# A helical minibinder against a bacterial DUF1508 protein

The starting design is an 83-residue minibinder that lays its first and third helices against the loops and strands of a bacterial DUF1508 domain-containing protein. Nothing here is measured in a lab: the structures are predicted, and each effect is judged from the computed interface.

Target sequence: MGKFVIRETKTGVKFDLKATNGEVILTSEVYSGEAACKKGIESVKKNAPAAAVENQTVEGYTVQKHPKFEIYADKAGEFRFRLKATNGEIIGVSEGYKALKSAENGIASVQKNAPDAEVVKE

Starting design: NINIPYVETLEVMLQTLRDLRAARAPPRISRRYIRRYSRIAAAYARAAEADRDPENRELVREVNQTIDEIENVMRLILEEIAQ

This is the structural model for those sequences.
Amino acid sequence: MGKFVIRETKTGVKFDLKATNGEVILTSEVYSGEAACKKGIESVKKNAPAAAVENQTVEGYTVQKHPKFEIYADKAGEFRFRLKATNGEIIGVSEGYKALKSAENGIASVQKNAPDAEVVKE
Amino acid sequence: NINIPYVETLEVMLQTLRDLRAARAPPRISRRYIRRYSRIAAAYARAAEADRDPENRELVREVNQTIDEIENVMRLILEEIAQ
Repeated sequence: MGKFVIRETKTGVKFDLKATNGEVILTSEVYSGEAACKKGIESVKKNAPAAAVENQTVEGYTVQKHPKFEIYADKAGEFRFRLKATNGEIIGVSEGYKALKSAENGIASVQKNAPDAEVVKE
Repeated sequence: NINIPYVETLEVMLQTLRDLRAARAPPRISRRYIRRYSRIAAAYARAAEADRDPENRELVREVNQTIDEIENVMRLILEEIAQ
């Protein structure tokens, strides 16, 4: 079972979603406080399970409606994904992966872990 | 080198864009902000790309993530104006 880990940063509060193995599979924006951060966690739980997957690295890909995961190539040429809420705003981003399959597995891991993940403070 | 005021500035820009979007600000106003903020975001992206200090890794990540969010909201505003 994965967990959402709320942590303080130099400029606010954010969360990481960790898989059972401790890998960070999604990280949030910086929120002004813990209450906003918890709302962001609830947004991930709500949006991730049914979100479509739009692989933007494939020429001619089909545009999906929100909420969705978007797979894209970062500036270093690695695969990343981001989760967009129903209003189109980004609610979390992955680390870079060297392989497309790894990014796809990361999305599946978010969908599997998020709904029942415990929320803890670092 | 980038620093905490860089991130705070980008966060204010992001919130301003979100407020413009929520208020459905007139297209002329929204486009003016987008033009100005695109230039500022590009400058901050260059600064973040150039920062090699290992102590700044998390801050660089925050800057880049906030820029991505800014660009996304700008795109959403432009799409909504075009409708």

On binder helix 1, Ile4 and Val7 rest against target Lys10 and Thr11, while Arg18 and Arg21 reach an acidic patch formed by target Glu29 and Glu89. Helix 3 runs from target Arg7 and Lys14, past Ser28 and Glu29, to the loop carrying Gly88 and Ile90. Each trial is made on the best design so far, the parent, and compared with it.

## Trial 1: Asn72 to Trp

Changing Asn72 to Trp on helix 3 puts the design far behind in the prediction. The asparagine hydrogen-bonds to target Lys84 and the Gly88 backbone while leaning on Ile90. An indole probably cannot reproduce that compact donor and acceptor arrangement, and the variant has no reliable placement.

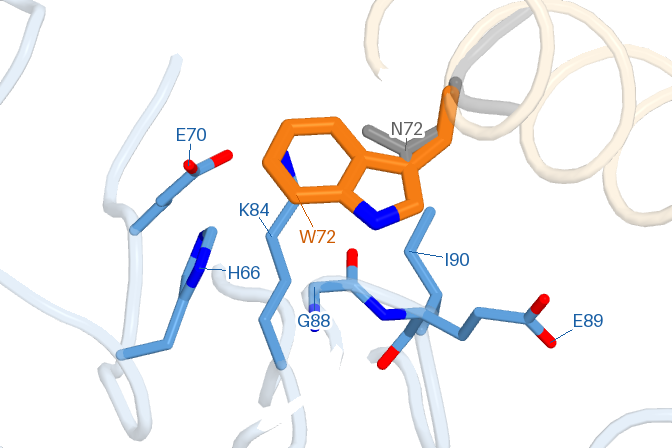
Asn72 to Trp overlaid on the parent's pose, with the old side chain gray, the new one orange, and target residues including Lys84, Gly88 and Ile90 blue. Here and below, any dashes link polar atoms that lie close in one sampled model; the discussion ignores those that don't recur across predictions.

## Trial 2: Gln65 to Ser

With Gln65 to Ser, the design is expected to be a much weaker binder. Glutamine reaches from helix 3 to hydrogen-bond with the backbone of target Ser28. Serine may be too short to span the gap, though the variant docks too uncertainly to blame that bond.

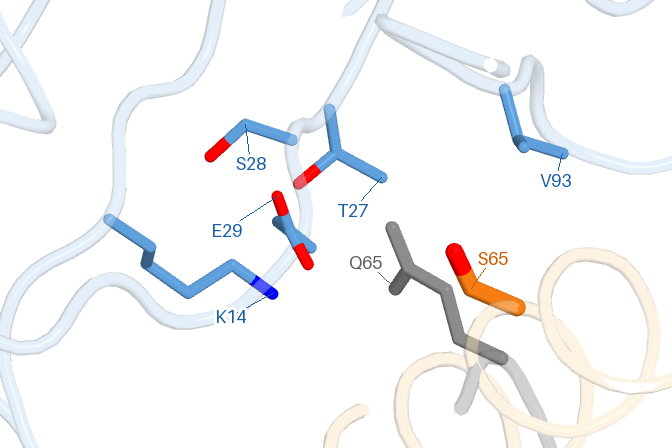
Gln65 to Ser near target Thr27, Ser28 and Glu29.

## Trial 3: Arg21 to His

Arg21 to His makes binding far less likely, by the model. The arginine forms a salt bridge with target Glu89 and a hydrogen bond to the Asn87 backbone. Histidine, shorter and mostly neutral, presumably supplies neither, and no convincing complex emerges.

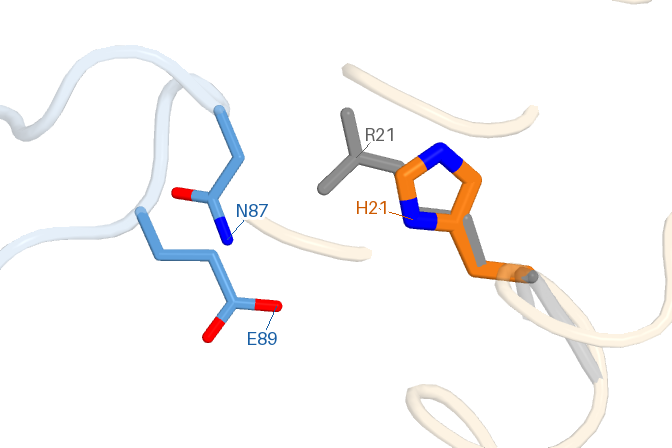
Arg21 to His superimposed on the parent's pose, beside target Asn87 and Glu89.

## Trial 4: Glu58 to Tyr

The edit Glu58 to Tyr comes out far behind in the prediction. Early in helix 3, this glutamate pairs with target Arg7 and Lys14. Tyrosine offers those basic strand residues no countercharge, which may be why the binder's position becomes uncertain.

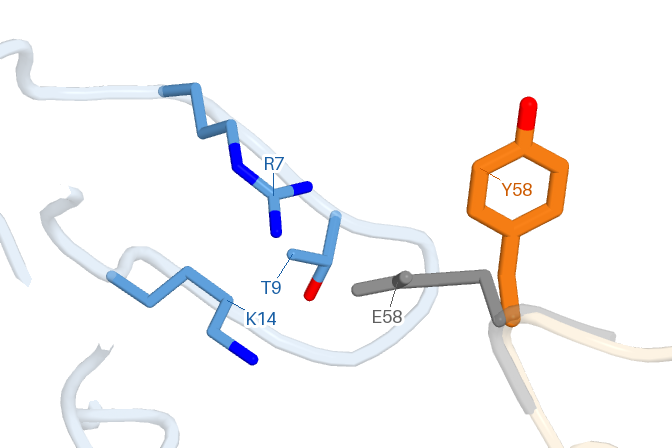
Glu58 to Tyr on the parent's pose, with target Arg7, Thr9 and Lys14.

## Trial 5: Leu76 to Tyr

A much weaker binder is expected from Leu76 to Tyr. The leucine, late in helix 3, lies against target Gly88, essentially on the loop's backbone. A longer, rigid ring may not fit so close an approach, but there is no dependable pose to inspect.

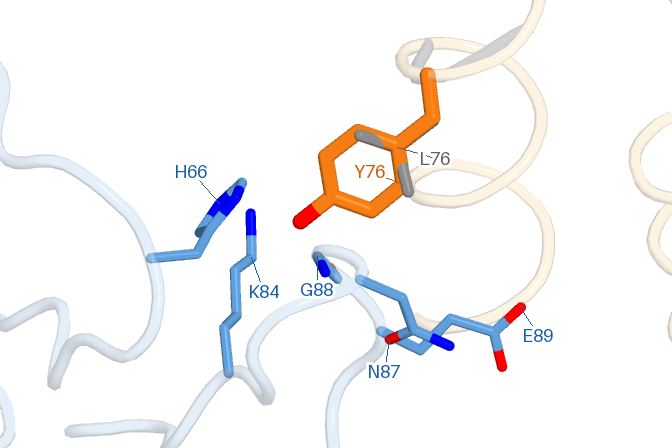
Leu76 to Tyr laid over the parent's pose, near target Asn87, Gly88 and Glu89.

## Trial 6: Arg18 to Tyr

By the model, Arg18 to Tyr leaves the design far less likely to bind. Arg18 bridges target Glu29 and Glu89 and also lies along Glu89. The variant finds no settled position, plausibly because these neighbouring carboxylates lose a shared positive partner.

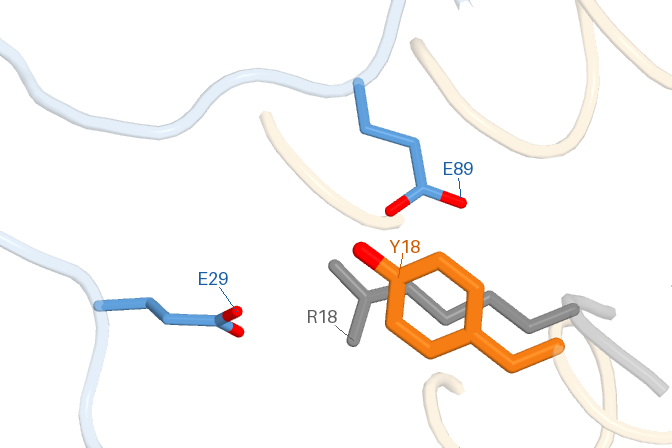
Arg18 to Tyr beside target Glu29 and Glu89.

## Trial 7: Glu58 to Ser

Taking Glu58 to Ser drops the design far behind in the prediction. Serine is unlikely to crowd target Arg7 and Lys14, yet the docking becomes unreliable. That points to the loss of glutamate's charge and reach more than to a problem of bulk.

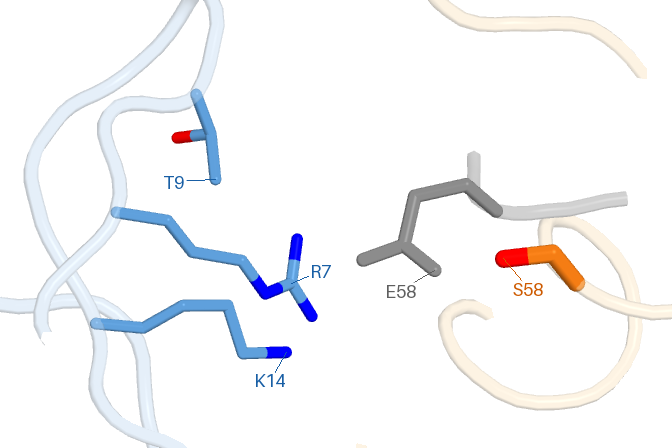
Glu58 to Ser with target Arg7, Thr9 and Lys14.

## Trial 8: Ile4 to Leu

Ile4 to Leu is expected to give a much weaker binder. Isoleucine sits against target Lys10 at the start of helix 1. Leucine is similarly hydrophobic but branches farther out, so shape may matter. With no trustworthy pose, the contacts do not explain so large an effect.

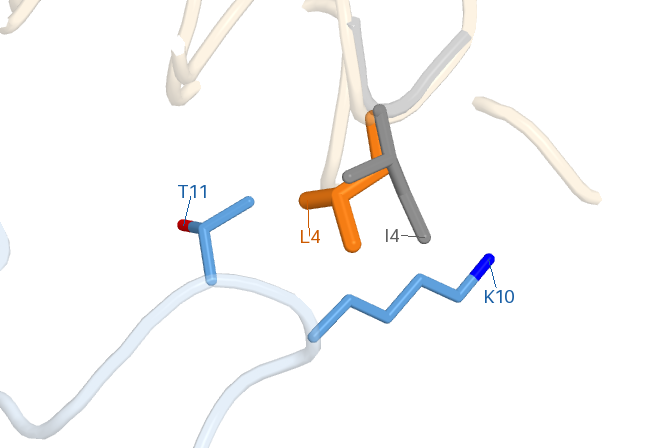
Ile4 to Leu overlaid on the parent's pose, by target Lys10 and Thr11.

## Trial 9: Asp68 to Phe

The variant carrying Asp68 to Phe is far less likely to bind, by the model. In the parent, this helix 3 aspartate makes a salt bridge with target Arg82. Phenylalanine removes the charge and adds a stiff ring, and either could account for the poorly defined complex.

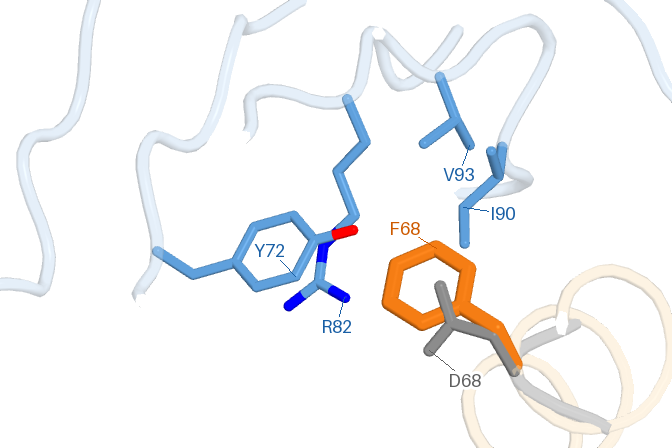
Asp68 to Phe on the parent's pose, among target Tyr72, Arg82, Ile90 and Val93.

## Trial 10: Ile4 to Leu and Asp68 to Asn

Together, Ile4 to Leu and Asp68 to Asn fall far behind in the prediction. One reshapes the side chain against target Lys10, the other neutralizes the partner of target Arg82, and no clear docking results. Leu4 is already costly alone, so this says little about Asn68.

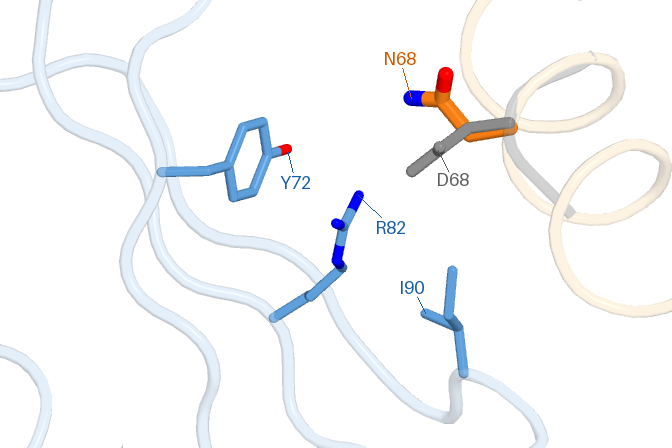
Asp68 to Asn superimposed on the parent's pose, with target Tyr72, Arg82 and Ile90.

## Trial 11: Glu58 to Trp

With Glu58 to Trp, a far weaker binder is expected. Tryptophan cannot form salt bridges with target Arg7 and Lys14, and the binder is not placed reliably. Small and large neutral replacements fare alike, suggesting that the carboxylate is what counts.

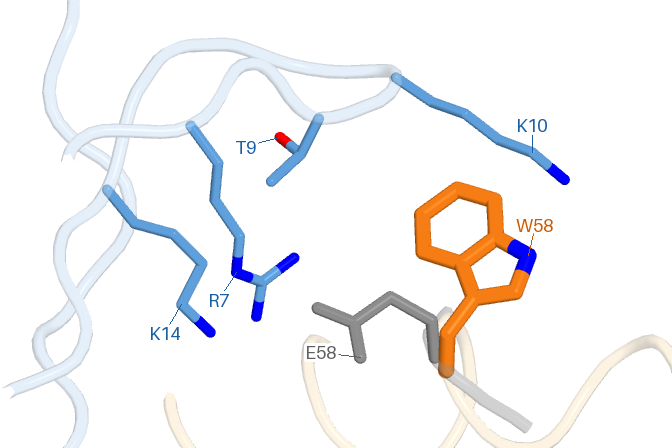
Glu58 to Trp laid over the parent's pose, near target Arg7, Lys10 and Lys14.

## Trial 12: Ile4 to Arg

Binding becomes much less likely, by the model, after Ile4 to Arg. A hydrophobic contact with target Lys10 is traded for a positive charge beside it, and the pose is uncertain. Repulsion may contribute, but the leucine result suggests that isoleucine's particular fit matters too.

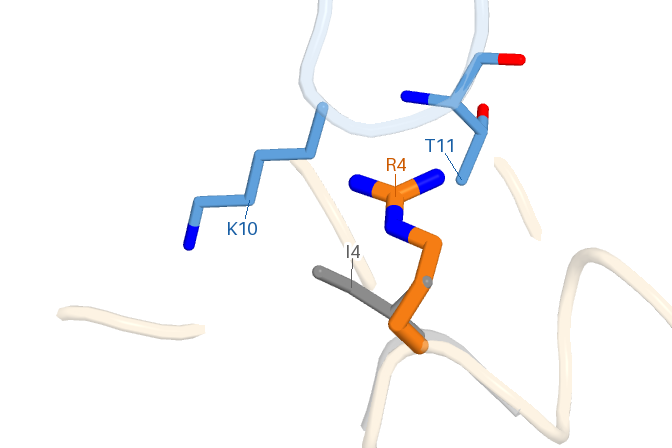
Ile4 to Arg on the parent's pose, next to target Lys10 and Thr11.

## Trial 13: Glu69 to Arg

Glu69 to Arg comes out far ahead in the prediction. The helix 3 glutamate lies against target Glu29 and Ile90, bringing like charges together. Arginine keeps that packing and forms a salt bridge with Glu29, so relief of repulsion is a likely explanation. Elsewhere, binder Glu62 gains a salt bridge to target Lys14, and binder Gln65 releases the target Ser28 backbone, a bond apparently dispensable here. This variant becomes the parent.

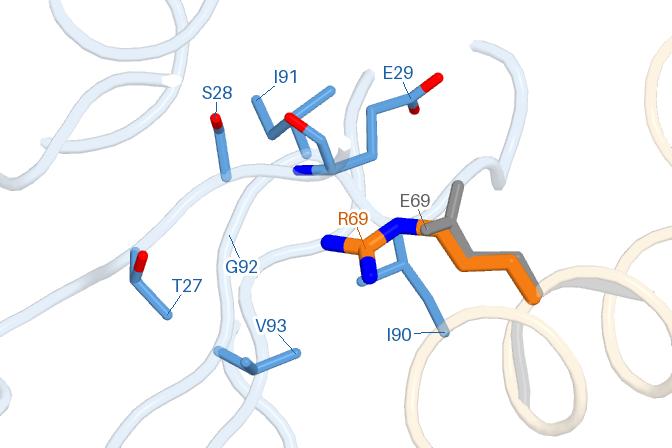
Glu69 to Arg with target Ser28, Glu29 and Ile90.

## Trial 14: Asn72 to Gln and Leu76 to Asn

Combining Asn72 to Gln with Leu76 to Asn is expected to make a much weaker binder. Gln72 retains the hydrogen bond to target Lys84 and the contact with Ile90, but loses the Gly88 backbone. Asn76 bonds to that backbone instead, giving up leucine's packing against target Gly88 and Glu89. Binder Glu11 also loses its hydrogen bond to target Thr11. The new polar contact may be poor compensation for the lost packing, though the edits cannot be separated.

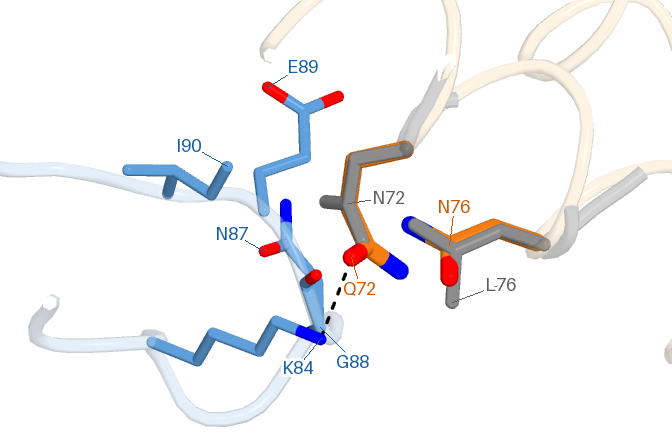
Asn72 to Gln and Leu76 to Asn near target Lys84, Gly88, Glu89 and Ile90.

## Trial 15: Glu8 to Lys

Glu8 to Lys makes the design more likely to bind, by the model. Where the helix 1 glutamate simply rests on target Thr11, lysine donates a hydrogen bond to its backbone, which a carboxylate cannot do. Binder Glu62 shifts from target Lys14 to Thr11 and Val30, while binder Glu11 gives up its bond to Thr11. The gain may reflect both the new donor and this rearrangement. Lys8 joins Arg69 in the parent.

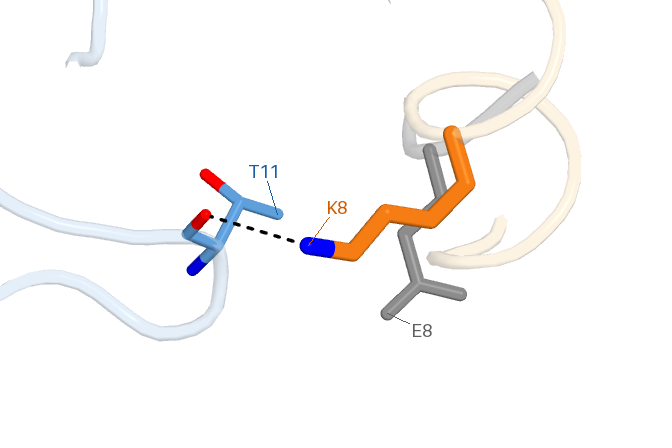
Glu8 to Lys beside target Thr11.

## Trial 16: Glu11 to Met and Asp68 to Met

A stronger binder is expected from Glu11 to Met together with Asp68 to Met. In this parent, Glu11 only grazes target Thr11 and Val30, and Asp68, no longer paired with target Arg82, just brushes Ile90. Met11 now settles on target Val30, and Met68 on target Tyr72 and Ile90. Flexible nonpolar chains probably suit these surfaces better than underused carboxylates, although neither edit can take the credit alone.

Binder Arg69 loses its salt bridge to target Glu29 and a hydrogen bond to the Ile90 backbone, hinting that its value lies partly in having displaced an acid. Both methionines are carried forward.

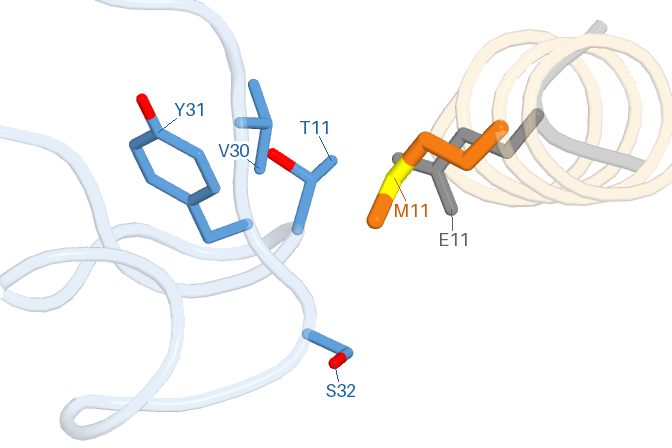
Glu11 to Met with target Thr11, Val30, Tyr31 and Ser32.

## Trial 17: Arg69 to Pro

Arg69 to Pro lands far behind in the prediction. Proline removes the long side chain lying across target Glu29 and Ile90 and, lacking a backbone NH, probably distorts helix 3. No credible bound arrangement remains.

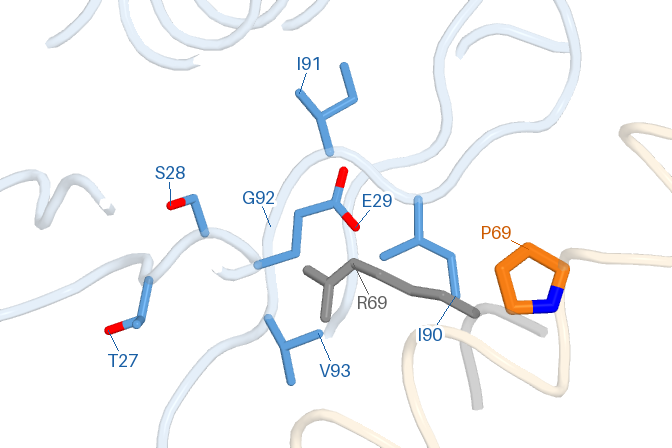
Arg69 to Pro near target Ser28, Glu29 and Ile90.

## Trial 18: Arg21 to His and Glu62 to His

With Arg21 to His and Glu62 to His, the design is much less likely to bind, by the model. His21 makes no lasting contact, forfeiting arginine's hold on target Asn87 and Glu89. His62 stays against target Val30 but loses the hydrogen bond to Thr11. Binder Arg69 regains its salt bridge to target Glu29 without rescuing the result. Given trial 3, His21 could explain the drop by itself.

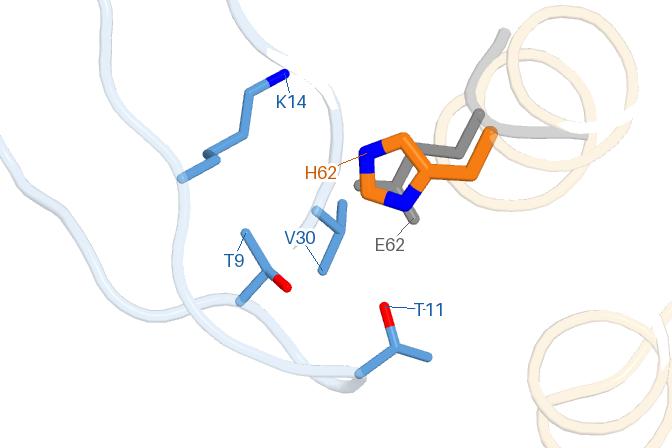
Glu62 to His among target Thr9, Thr11, Lys14 and Val30.

## Trial 19: Val73 to Leu

Val73 to Leu comes out about level in the prediction. Either side chain reaches from helix 3 to rest on target Glu89, while binder Leu76 loses its contact with that residue in the variant. The extra carbon seems only to redistribute packing, and the parent keeps valine.

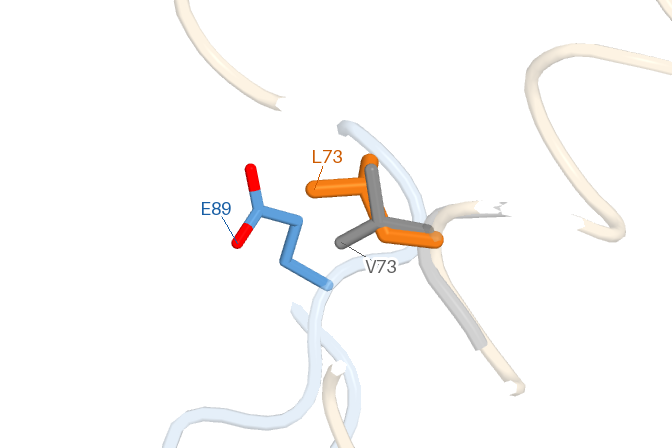
Val73 to Leu beside target Glu89.

## The resulting design and what the target wants

The best design of the series comes from trial 16. It carries Glu8 to Lys, Glu11 to Met, Asp68 to Met and Glu69 to Arg, and finishes far ahead of the start, with a confidently predicted interface.

Final design: NINIPYVKTLMVMLQTLRDLRAARAPPRISRRYIRRYSRIAAAYARAAEADRDPENRELVREVNQTIMRIENVMRLILEEIAQ

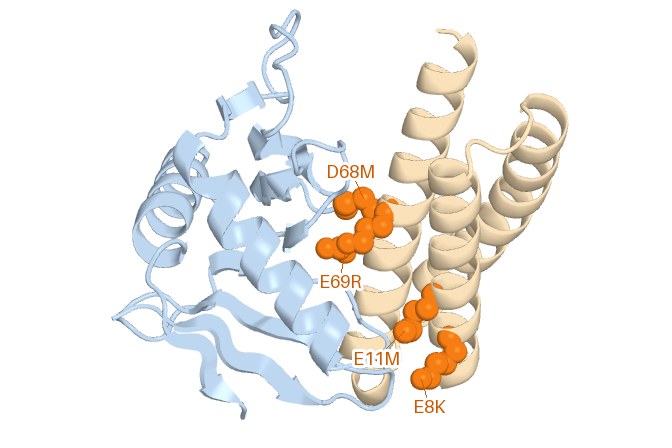
The whole final complex, with the target pale blue, the binder pale orange and the side chains that differ from the start as orange spheres.

The predictions favor long, positive side chains facing target Glu29 and Glu89, with arginine at binder positions 18, 21 and 69. Opposite target Lys14, they favor glutamate at 58. Along the target's Lys10 and Thr11 loop, they prefer isoleucine at 4 and a donor such as lysine at 8, with binder Glu62 also bonding to Thr11. Around target Gly88, they favor the binder's short Asn72 amide and aliphatic Leu76, while position 73 accepts valine or leucine. Methionines at 11 and 68, tested only as a pair, cover target Val30, Tyr72 and Ile90.

The predictions argue against an acid or proline at 69, neutral replacements at 18, 21 or 58, and aromatic rings at 68, 72 or 76. Even modest changes, such as leucine at 4 or serine at 65, are disfavored, though these and the aromatic edits at 68, 72 and 76 are tested only on the starting design.